# Supplementary Note: Mutations at the Interface Between a Nanobody and Bacterial Ribosomal Protein uL22

## The target surface and the starting contacts

The target was bacterial large ribosomal subunit protein uL22: MEGKAISRYVRSSPRRARLVADLVRGLPVEEAYAVLQYCRKRAATPVLKTLRSAVSNALSSAGTLQLRVEDLRIAELRIDEGPSLKRFRAMSMGRVGRVRRRTSHITVVVTSATGRV

The binder was a 125-residue nanobody, which began as: QVQLQESGGGLVQAGGSLRLSCAASGRTFSDNDMGWFRKAPGKEREFVAAITWSDGSTYYADSVKGRFAFSRDNAKNTVYLQMNSLKPEDTAVYYCVAGFVFPVGGRYYYLSLYWGQGTQVTVSS

Structure prediction before any mutation:
Amino acid sequence: MEGKAISRYVRSSPRRARLVADLVRGLPVEEAYAVLQYCRKRAATPVLKTLRSAVSNALSSAGTLQLRVEDLRIAELRIDEGPSLKRFRAMSMGRVGRVRRRTSHITVVVTSATGRV
Amino acid sequence: QVQLQESGGGLVQAGGSLRLSCAASGRTFSDNDMGWFRKAPGKEREFVAAITWSDGSTYYADSVKGRFAFSRDNAKNTVYLQMNSLKPEDTAVYYCVAGFVFPVGGRYYYLSLYWGQGTQVTVSS
């Protein structure tokens, strides 16, 4: 069984999100939750939320099968670059500030099993 | 770091009430669904109740439905288990847990990640 989730336009740079992703890529889901809960990096929150969605999707796809969260592992964790947001803001006092904000797309796939025929 | 501190246990007569409290660190509280498990002598740990952080949805074991009420106070990073109409079979060590509820088709799964030290609840006849 497999569950997939994607969080698009996450307001974290791909570099920062990849640092978090590298901590948990390939781990059992239970261990990944524990690591992300203790991770102090801001990108941990959107990674954790995406993982939670992927797990819920896997459990929903299982239907009447006895799929347990303890049997799931992260099969794929990918950070893709999203658009960079350029903003011009009117500041108090009439100044215009230029800000570039990077975004990311977070893809998580969890799976319960290696090969069955 | 995960820090869970239970309180409010004690001795109570059957039919009585107790309120358990669990204080959690801000990140544990805001990033987890909170729950209660109990362990009676000679029995395995059993799920009692859970409350989601996202919308406050509550889930109860059949043995406690209608008697126990789970609530949260986000300002204090604390959850409460109000236990009413207590029975001798409710006697157990009660553990605050942090983890995640996964609702699936009218059912649910609770992944418990972190456990408190436990508080004793004793219900005398």
């Amino acid at each position: 069984m497999e569950g997939k989730a994607i969080s698009r336009y996450v307001r974290s740079s791909p570099r920062r999100a990849r640092l978090v992703a590298d901590l948990v890529r390939g781990l059992p889901v239970e261990e990944a939750y524990a690591v992300l809960q203790y991770c102090r990096k801001r990108a941990a929150t959107p990674v954790l939320k995406t993982l939670r969605s992927a797990v819920s999707n896997a459990l929903s796809s299982a239907g009447t099968l006895q799929l347990r969260v303890e049997d799931l592992r992260i099969a794929e964790l990918r950070i893709d670059e999203g658009p960079s947001l350029k903003r011009f803001r009117a500041m108090s006092m009439g100044r215009v500030g230029r800000v570039r904000r990077r975004t990311s797309h977070i893809t998580v796939v969890v799976t319960s099993a290696t090969g069955r025929v | 770091q995960v820090q869970l501190q239970e309180s409010g246990g004690g001795l109570v007569q059957a039919g009585g009430s107790l309120r358990l409290s669990c204080a959690a660190s801000g990140r544990t509280f805001s990033d987890n669904d909170m729950g209660w498990f109990r362990k009676a002598p000679g029995k395995e740990r059993e799920f009692v109740a859970a409350i989601t952080w996202s919308d406050g949805s509550t889930y109860y074991a059949d043995s406690v439905k209608g008697r126990f009420a789970f609530s949260r106070d986000n300002a204090k990073n604390t959850v409460y288990l109000q236990m009413n109409s207590l029975k001798p079979e409710d006697t157990a060590v009660y553990y605050c847990v942090a983890g995640f509820v996964f609702p699936v088709g009218g059912r649910y799964y609770y992944l418990s990640l972190y456990w408190g030290q436990g508080t004793q609840v004793t219900v005398s006849s």

uL22 is a ribosomal protein that lines part of the tunnel through which new protein chains leave the ribosome. Every structure described here was a computed model, and whether a mutation helped, hurt or left binding unchanged was likewise computed, not measured. Both chains are numbered sequentially as shown, not by an antibody scheme.

The modelled site combined a greasy patch with a polar rim. The target's Tyr33, Val55, Leu59 and Val69 formed the patch, while its Gln37, Arg40, Arg52 and Arg68 supplied polar or charged groups. The binder's CDR3 covered the patch: Phe102 lay against Tyr33, Arg52, Val55, Ser56, Leu59 and Val69, with Phe100, Val104, Leu111 and Leu113 around it. From CDR1, Asn32 hydrogen-bonded to the target's Gln37 and Asp33 formed a salt bridge with its Arg52.

Each step mutated the best design so far, called the template. A variant predicted to improve on the template replaced it; otherwise the template stayed.

## CDR1 and the outer part of CDR3

The first step combined Asn32Gln, Phe102Gln and Tyr109Trp. Asn32 and Phe102 made the contacts just described, and Tyr109 only grazed the target's Leu59 and Leu67. The variant scored far below the template in the predictions, and its model had no reliable placement on the target. Swapping the aromatic Phe102 for a polar side chain probably cost greasy contact, but the three effects cannot be separated.

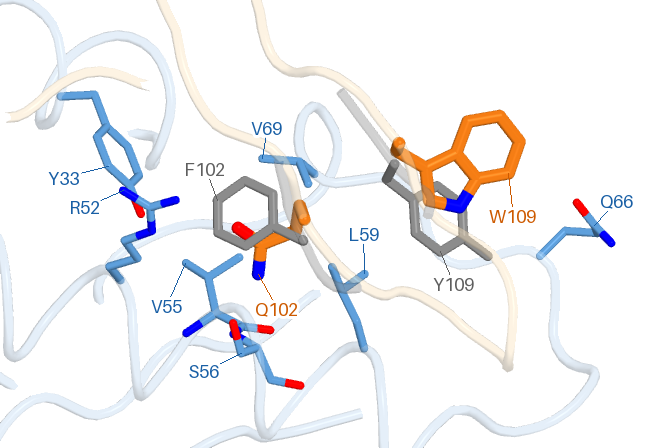
Phe102Gln and Tyr109Trp, with the old side chains in gray, the new ones in orange and target residues including Tyr33, Arg52, Leu59 and Val69 in blue; the variant is laid onto the earlier design's pose. Throughout, dashed lines are the polar contacts of just the one model drawn; the text counts only contacts that most of the models share.

The next step made Asp33Gly, Tyr109Phe and Leu111Ile. Asp33 held the salt bridge to the target's Arg52, Tyr109 had its slight contacts, and Leu111 packed against the target's Glu30, Tyr33 and Val69. The variant was expected to be a weaker binder, again without a dependable pose. Glycine has no side chain with which to keep the salt bridge, a plausible contributor to the loss.

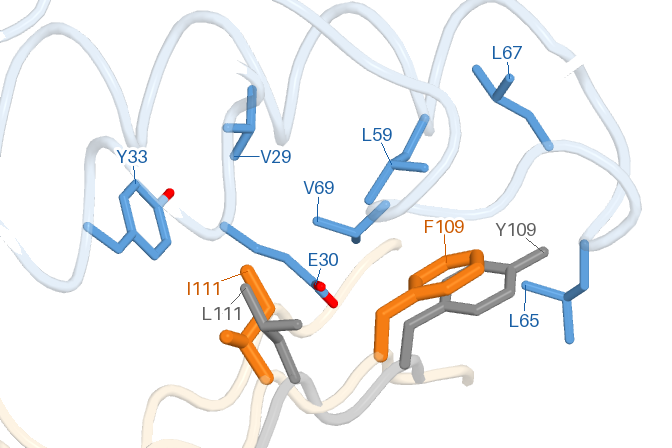
Leu111Ile and Tyr109Phe beside the target's Glu30, Tyr33, Leu59, Leu67 and Val69.

Thr28Lys, Tyr109Gln and Leu111Met came together in the third step. Thr28 had no steady contact with the target; Tyr109 and Leu111 were as before. Predicted affinity rose, and this variant became the template. Gln109 now packed on the target's Leu59 and Arg68, and its side chain hydrogen-bonded to the backbone of Leu67 and Val69. Met111 kept all of Leu111's contacts, while Lys28 lightly touched Gln37. The new contacts at 109 offer the likeliest reason, since glutamine is both polar and long enough to pack, though no variant isolated it.

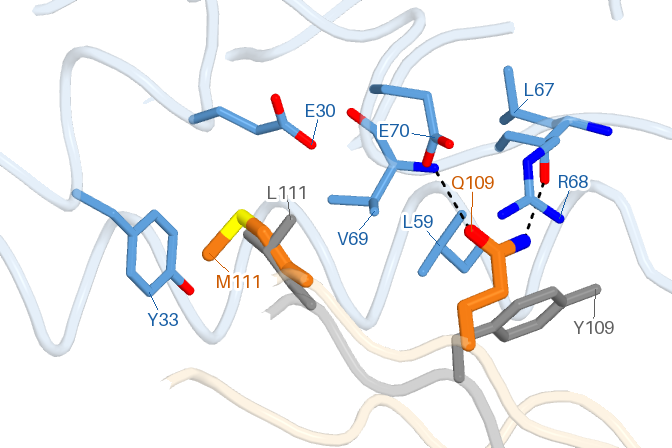
Tyr109Gln and Leu111Met beside the target's Glu30, Tyr33, Leu59, Leu67, Arg68 and Val69.

## The hydrophobic center of CDR3

The fourth step carried Phe102Trp, Leu113Pro and Tyr114Met. In the template, Phe102 packed on the target's Tyr33, Val55, Leu59 and Val69, Leu113 on its Tyr33, and Tyr114 on its Tyr38. A large predicted loss followed, with no trustworthy pose to examine. Tryptophan is bulkier than phenylalanine and may have been too large for the space, but either of the other mutations could also have been responsible.

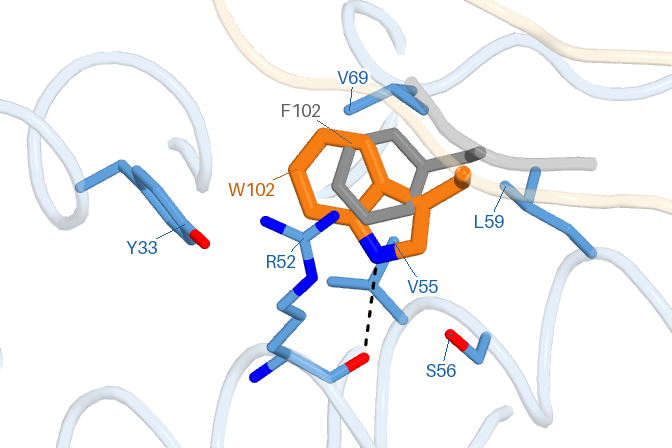
Phe102Trp beside the target's Tyr33, Arg52, Val55, Leu59 and Val69.

Phe100Leu and Met111Phe followed. Phe100 packed on the target's Tyr33 and Arg52, and Met111 on its Glu30, Tyr33 and Val69. The pair scored far below the template by prediction, and the modelled placement was unreliable. Leucine gave up the aromatic ring at 100, while phenylalanine put a stiffer side chain at 111; either change might have disturbed the packing.

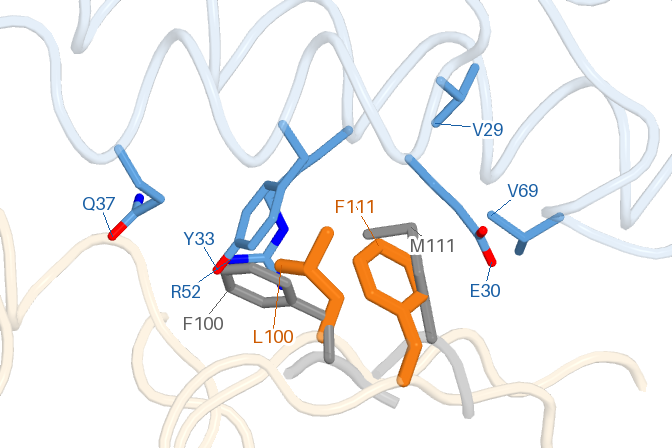
Met111Phe and Phe100Leu beside the target's Glu30, Tyr33, Arg52 and Val69.

In the sixth step, Phe100Leu appeared again, now with Gln109Tyr and Tyr114Leu. Phe100 and Tyr114 had the packing already described, and Gln109 both packed on the target's Leu59 and Arg68 and hydrogen-bonded to the backbone of Leu67 and Val69. Predicted affinity fell sharply, and the model gave no firm pose. Restoring tyrosine at 109 probably sacrificed the glutamine's hydrogen bonds, although its share of the loss is unknown.

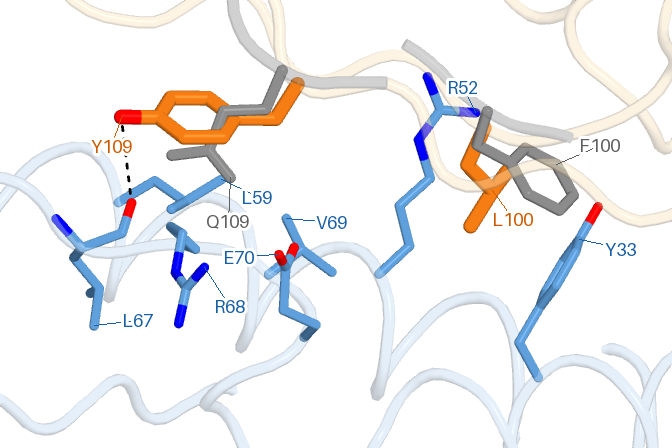
Gln109Tyr and Phe100Leu beside the target's Tyr33, Arg52, Leu59, Leu67, Arg68 and Val69.

The seventh step brought in Phe102Tyr, Val104Thr and Gln109Ser. Phe102 and Gln109 kept their template contacts, and Val104 packed on the target's Leu59. This variant was expected to be a much weaker binder, and its position on the target was uncertain. All three mutations altered polarity or size: tyrosine and threonine added hydroxyl groups near greasy surface, and serine is much shorter than glutamine. Which mattered most cannot be told.

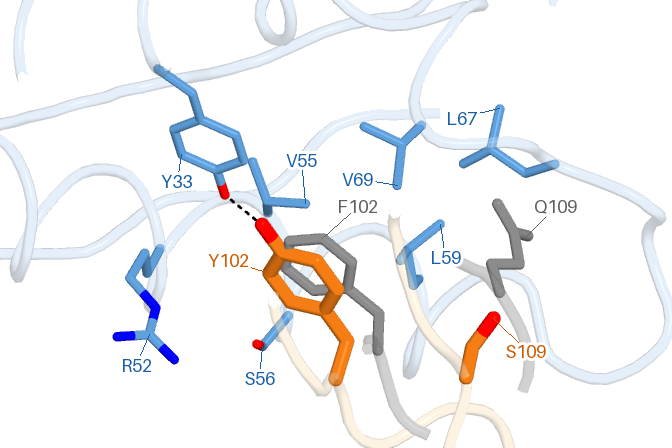
Phe102Tyr and Gln109Ser beside the target's Tyr33, Val55, Leu59, Leu67 and Val69.

Phe100Ala and Val104Phe made up the eighth step. Phe100 packed on the target's Tyr33 and Arg52, and Val104 on its Leu59. The models predicted a gain, so the pair was carried forward. Ala100 still met Tyr33 but no longer Arg52, which Phe102 now touched while losing its own contact with Leu59. Phe104 reached both Leu59 and Ser60, and the backbone of Pro103 gained a hydrogen bond to Ser56. The larger greasy surface at 104 may have helped, but its effect was not separated from that of Phe100Ala.

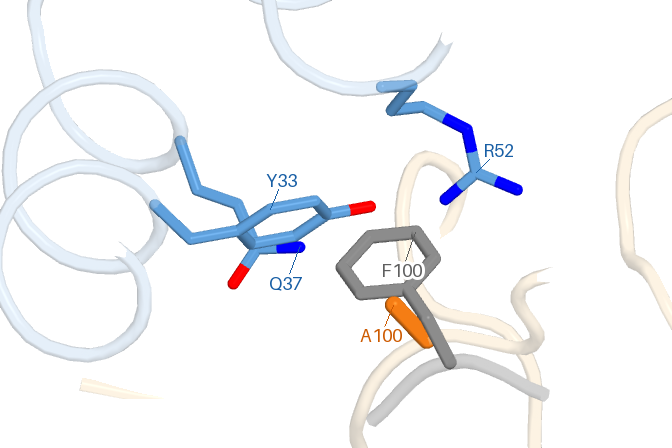
Phe100Ala beside the target's Tyr33, Gln37 and Arg52.

The ninth step joined Asp33Glu, Ala100Thr and Phe104Tyr. Asp33 held the salt bridge to the target's Arg52, Ala100 packed on its Tyr33, and Phe104 on its Leu59 and Ser60. The variant scored below the template in the predictions. Yet Glu33 kept the salt bridge, Thr100 added contact with Arg52, and Tyr104 touched the same residues as phenylalanine. The backbone hydrogen bond from the binder's Val2 to the target's Tyr38 disappeared, as did packing of Leu113 on Glu30, but the contacts do not clearly account for the result.

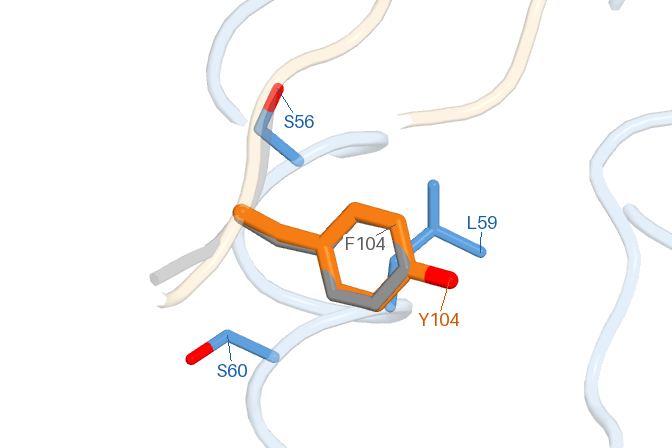
Phe104Tyr beside the target's Ser56, Leu59 and Ser60.

## The end of CDR3 and its surroundings

The tenth step changed Ser57Lys, Ser112Pro and Tyr114Glu. Ser57, in CDR2, had no steady target contact; Ser112 only brushed the target's Glu30, and Tyr114 packed on its Tyr38. Predicted affinity increased, and the triple mutant became the template. Even so, Lys57 still made no steady contact, Pro112 touched Glu30 no more than serine had, and Glu114 met Tyr38 only lightly. Asn32 gained a hydrogen bond to Tyr38, and Gln109 packed on Val69 as well. The same two contacts lost in the previous step, from Val2 and Leu113, were lost here too, so their absence alone does not mark a weaker prediction. No single mutation can be credited.

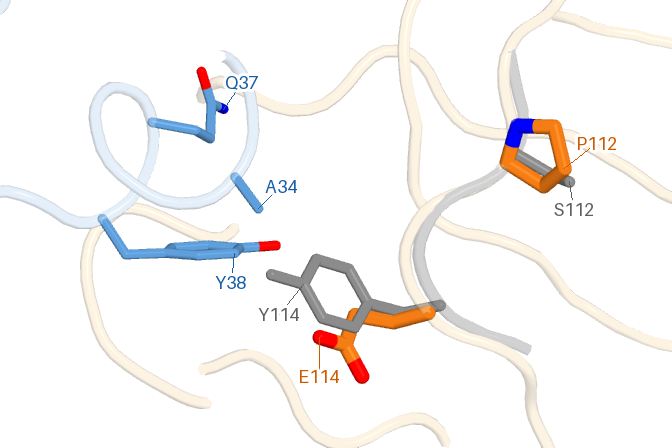
Tyr114Glu and Ser112Pro beside the target's Ala34, Gln37 and Tyr38.

Ala100Val, Gly105Lys and Leu113Ser formed the eleventh step. Ala100 and Leu113 each packed on the target's Tyr33, while Gly105 had only slight contact with its Ser60. A large predicted loss resulted. The whole binder shifted in the model: Val100 contacted both Tyr33 and Arg52, Lys105 still only skimmed Ser60, and Ser113 merely grazed Gln37. Asn32 also lost its hydrogen bond to Tyr38. Replacing greasy leucine with small, polar serine probably weakened the packing on Tyr33, though the other mutations may have contributed.

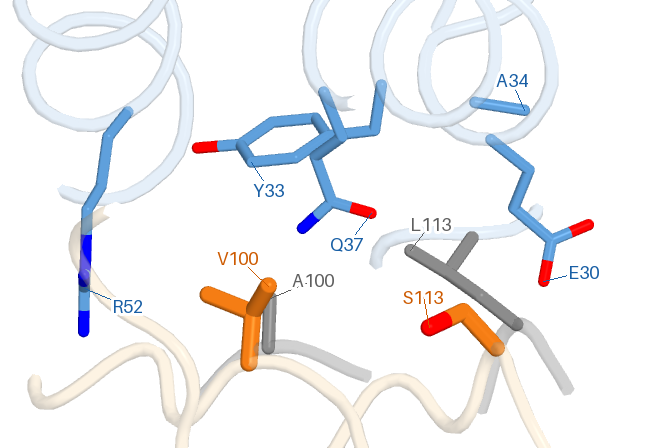
Ala100Val and Leu113Ser beside the target's Glu30, Tyr33, Gln37 and Arg52.

## Polar contacts around the hydrophobic center

The twelfth step introduced Asn32Ala, Phe102Asn and Gln109Glu. Asn32 hydrogen-bonded to the target's Gln37 and Tyr38; Phe102 packed on its Tyr33, Arg52, Val55 and Val69; Gln109 packed on Leu59, Arg68 and Val69 and bonded to the backbone of Leu67 and Val69. The variant was expected to bind far more weakly, and its modelled pose could not be trusted. Alanine cannot make asparagine's side-chain hydrogen bonds, and asparagine is a poor greasy substitute for phenylalanine, so several contacts were probably lost together.

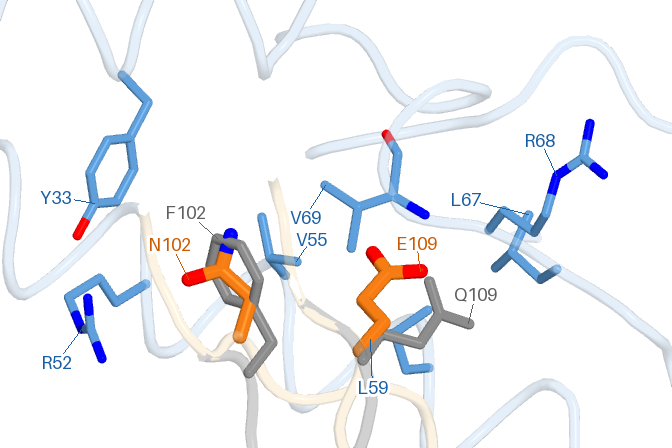
Phe102Asn and Gln109Glu beside the target's Tyr33, Arg52, Val55, Leu67, Arg68 and Val69, with the variant laid onto the earlier design's pose.

Asp33Leu and Gln109Glu came next. Asp33 formed the salt bridge to the target's Arg52, and Gln109 had the contacts just listed. The pair scored far below the template in the predictions, without a reliable pose. Uncharged leucine cannot form a salt bridge, which probably contributed; the share due to Glu109 remains unclear.

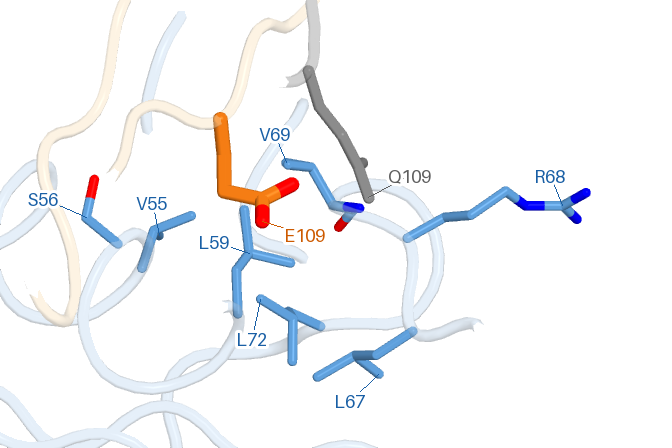
Gln109Glu beside the target's Leu59, Leu67, Arg68 and Val69, with the variant laid onto the earlier design's pose.

The following step paired Asp31Leu with Phe104Ile. The backbone of Asp31 hydrogen-bonded to the target's Gln37, and Phe104 packed on its Leu59 and Ser60. The result was a predicted loss. Leu31 kept only slight contacts, with Gln37 and Leu48, and Ile104 reached Leu59 but not Ser60. Phe102 regained Leu59, and Glu114 both packed on and hydrogen-bonded to Tyr38, but Asn32 lost its bond to Tyr38 and Pro103 its backbone bond to Ser56. The smaller, non-aromatic side chain at 104 may explain part of the decline.

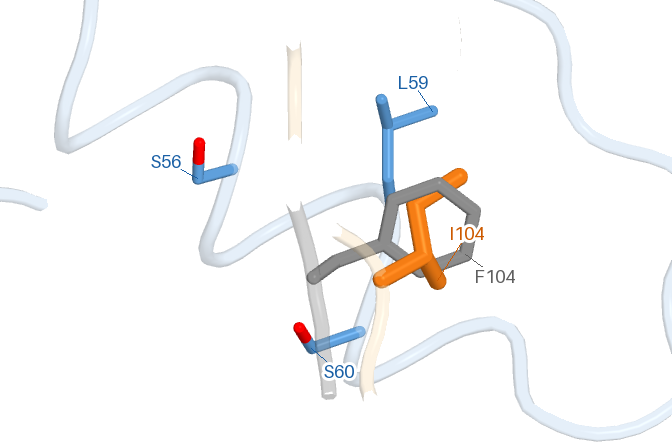
Phe104Ile beside the target's Ser56, Leu59 and Ser60.

Val101Glu was then combined with Gln109Val. The backbone of Val101 hydrogen-bonded to the target's Arg52, and Gln109 had its usual packing and side-chain hydrogen bonds. Predicted affinity dropped steeply, and no dependable pose emerged. Valine has no polar side-chain group to replace glutamine's hydrogen bonds, a likely contributor, although the new charge at 101 may also have mattered.

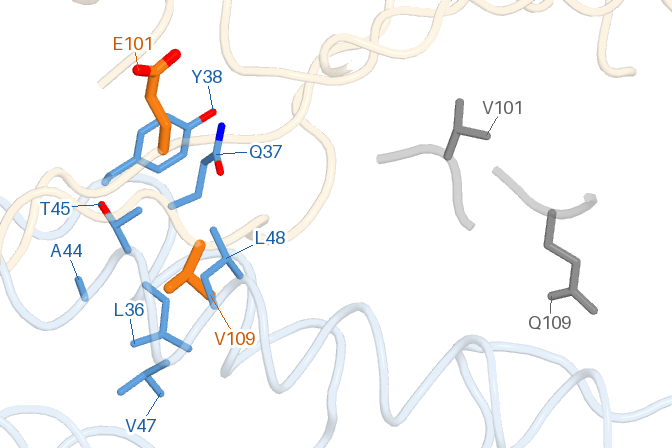
Gln109Val and Val101Glu beside target residues including Leu36, Gln37, Tyr38 and Leu48, with the variant laid onto the earlier design's pose.

Another step tested Asp33Glu with Ala100Gln. Asp33 made the salt bridge to the target's Arg52, and Ala100 packed on its Tyr33. The variant was expected to be a much weaker binder. Glu33 nevertheless kept the salt bridge and Gln100 still packed on Tyr33; the recorded loss was Asn32's hydrogen bond to Gln37. That change alone does not clearly explain so large a decline.

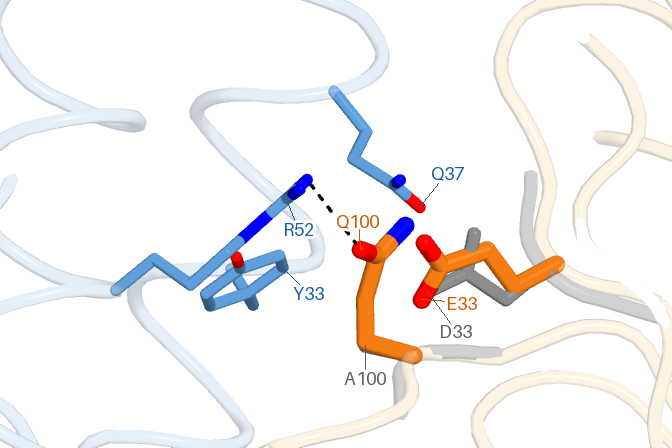
Ala100Gln and Asp33Glu beside the target's Tyr33, Gln37 and Arg52.

## The final interface

The overall best design was the template established by Ser57Lys, Ser112Pro and Tyr114Glu, which also carried Thr28Lys, Phe100Ala, Val104Phe, Tyr109Gln and Leu111Met: QVQLQESGGGLVQAGGSLRLSCAASGRKFSDNDMGWFRKAPGKEREFVAAITWSDGKTYYADSVKGRFAFSRDNAKNTVYLQMNSLKPEDTAVYYCVAGAVFPFGGRYQYMPLEWGQGTQVTVSS

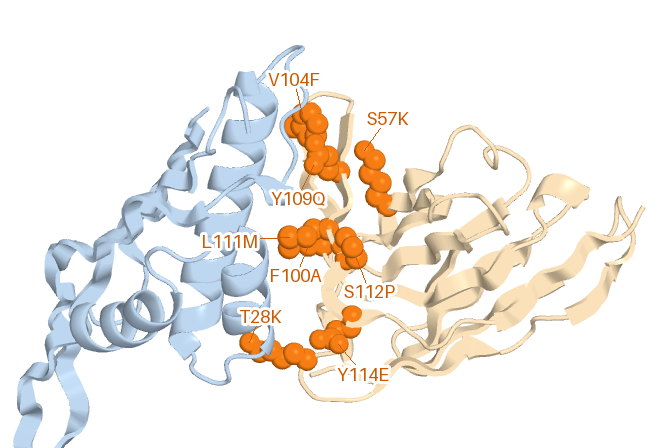
The whole final complex, with the target in pale blue, the binder in pale orange and the side chains that differ from the start as orange spheres.

It was predicted to bind far more strongly than the starting design, and its modelled pose was confident. The predictions favored a greasy CDR3 center framed by specific polar contacts. Phe102 was the central side chain against the target's Tyr33, Arg52, Val55 and Val69; glutamine, tryptophan, tyrosine and asparagine there all came with large predicted losses, though always alongside other mutations. At 104, phenylalanine was favored over the valine, threonine, tyrosine and isoleucine tried, with the same caution. Methionine at 111 and leucine at 113 completed the packing around Tyr33.

Position 100 favored small alanine in this setting. Leucine, threonine, valine and glutamine all appeared in weaker predictions, some despite keeping or adding contacts, so more contact there was not a dependable guide.

Among the polar positions, Gln109 suited the target's edge by packing on Leu59, Arg68 and Val69 while bonding to the backbone of Leu67 and Val69. Aromatic, short, charged and purely greasy replacements all accompanied predicted losses. Asp33 was best kept opposite Arg52: glutamate preserved the salt bridge but never came with a gain. Asn32 was also best retained for its hydrogen bonds to Gln37 and Tyr38. Lys28 hydrogen-bonded to the backbone of Cys39 in the final model, whereas the benefits of Lys57, Pro112 and Glu114 remained unresolved.

For a binder to this surface, the predictions therefore favored keeping the aromatic side chains at 102 and 104, the neutral polar one at 109 and the acidic one at 33. They counseled against placing polar groups in the greasy center, enlarging position 100, or judging a mutation only by the number of contacts it keeps.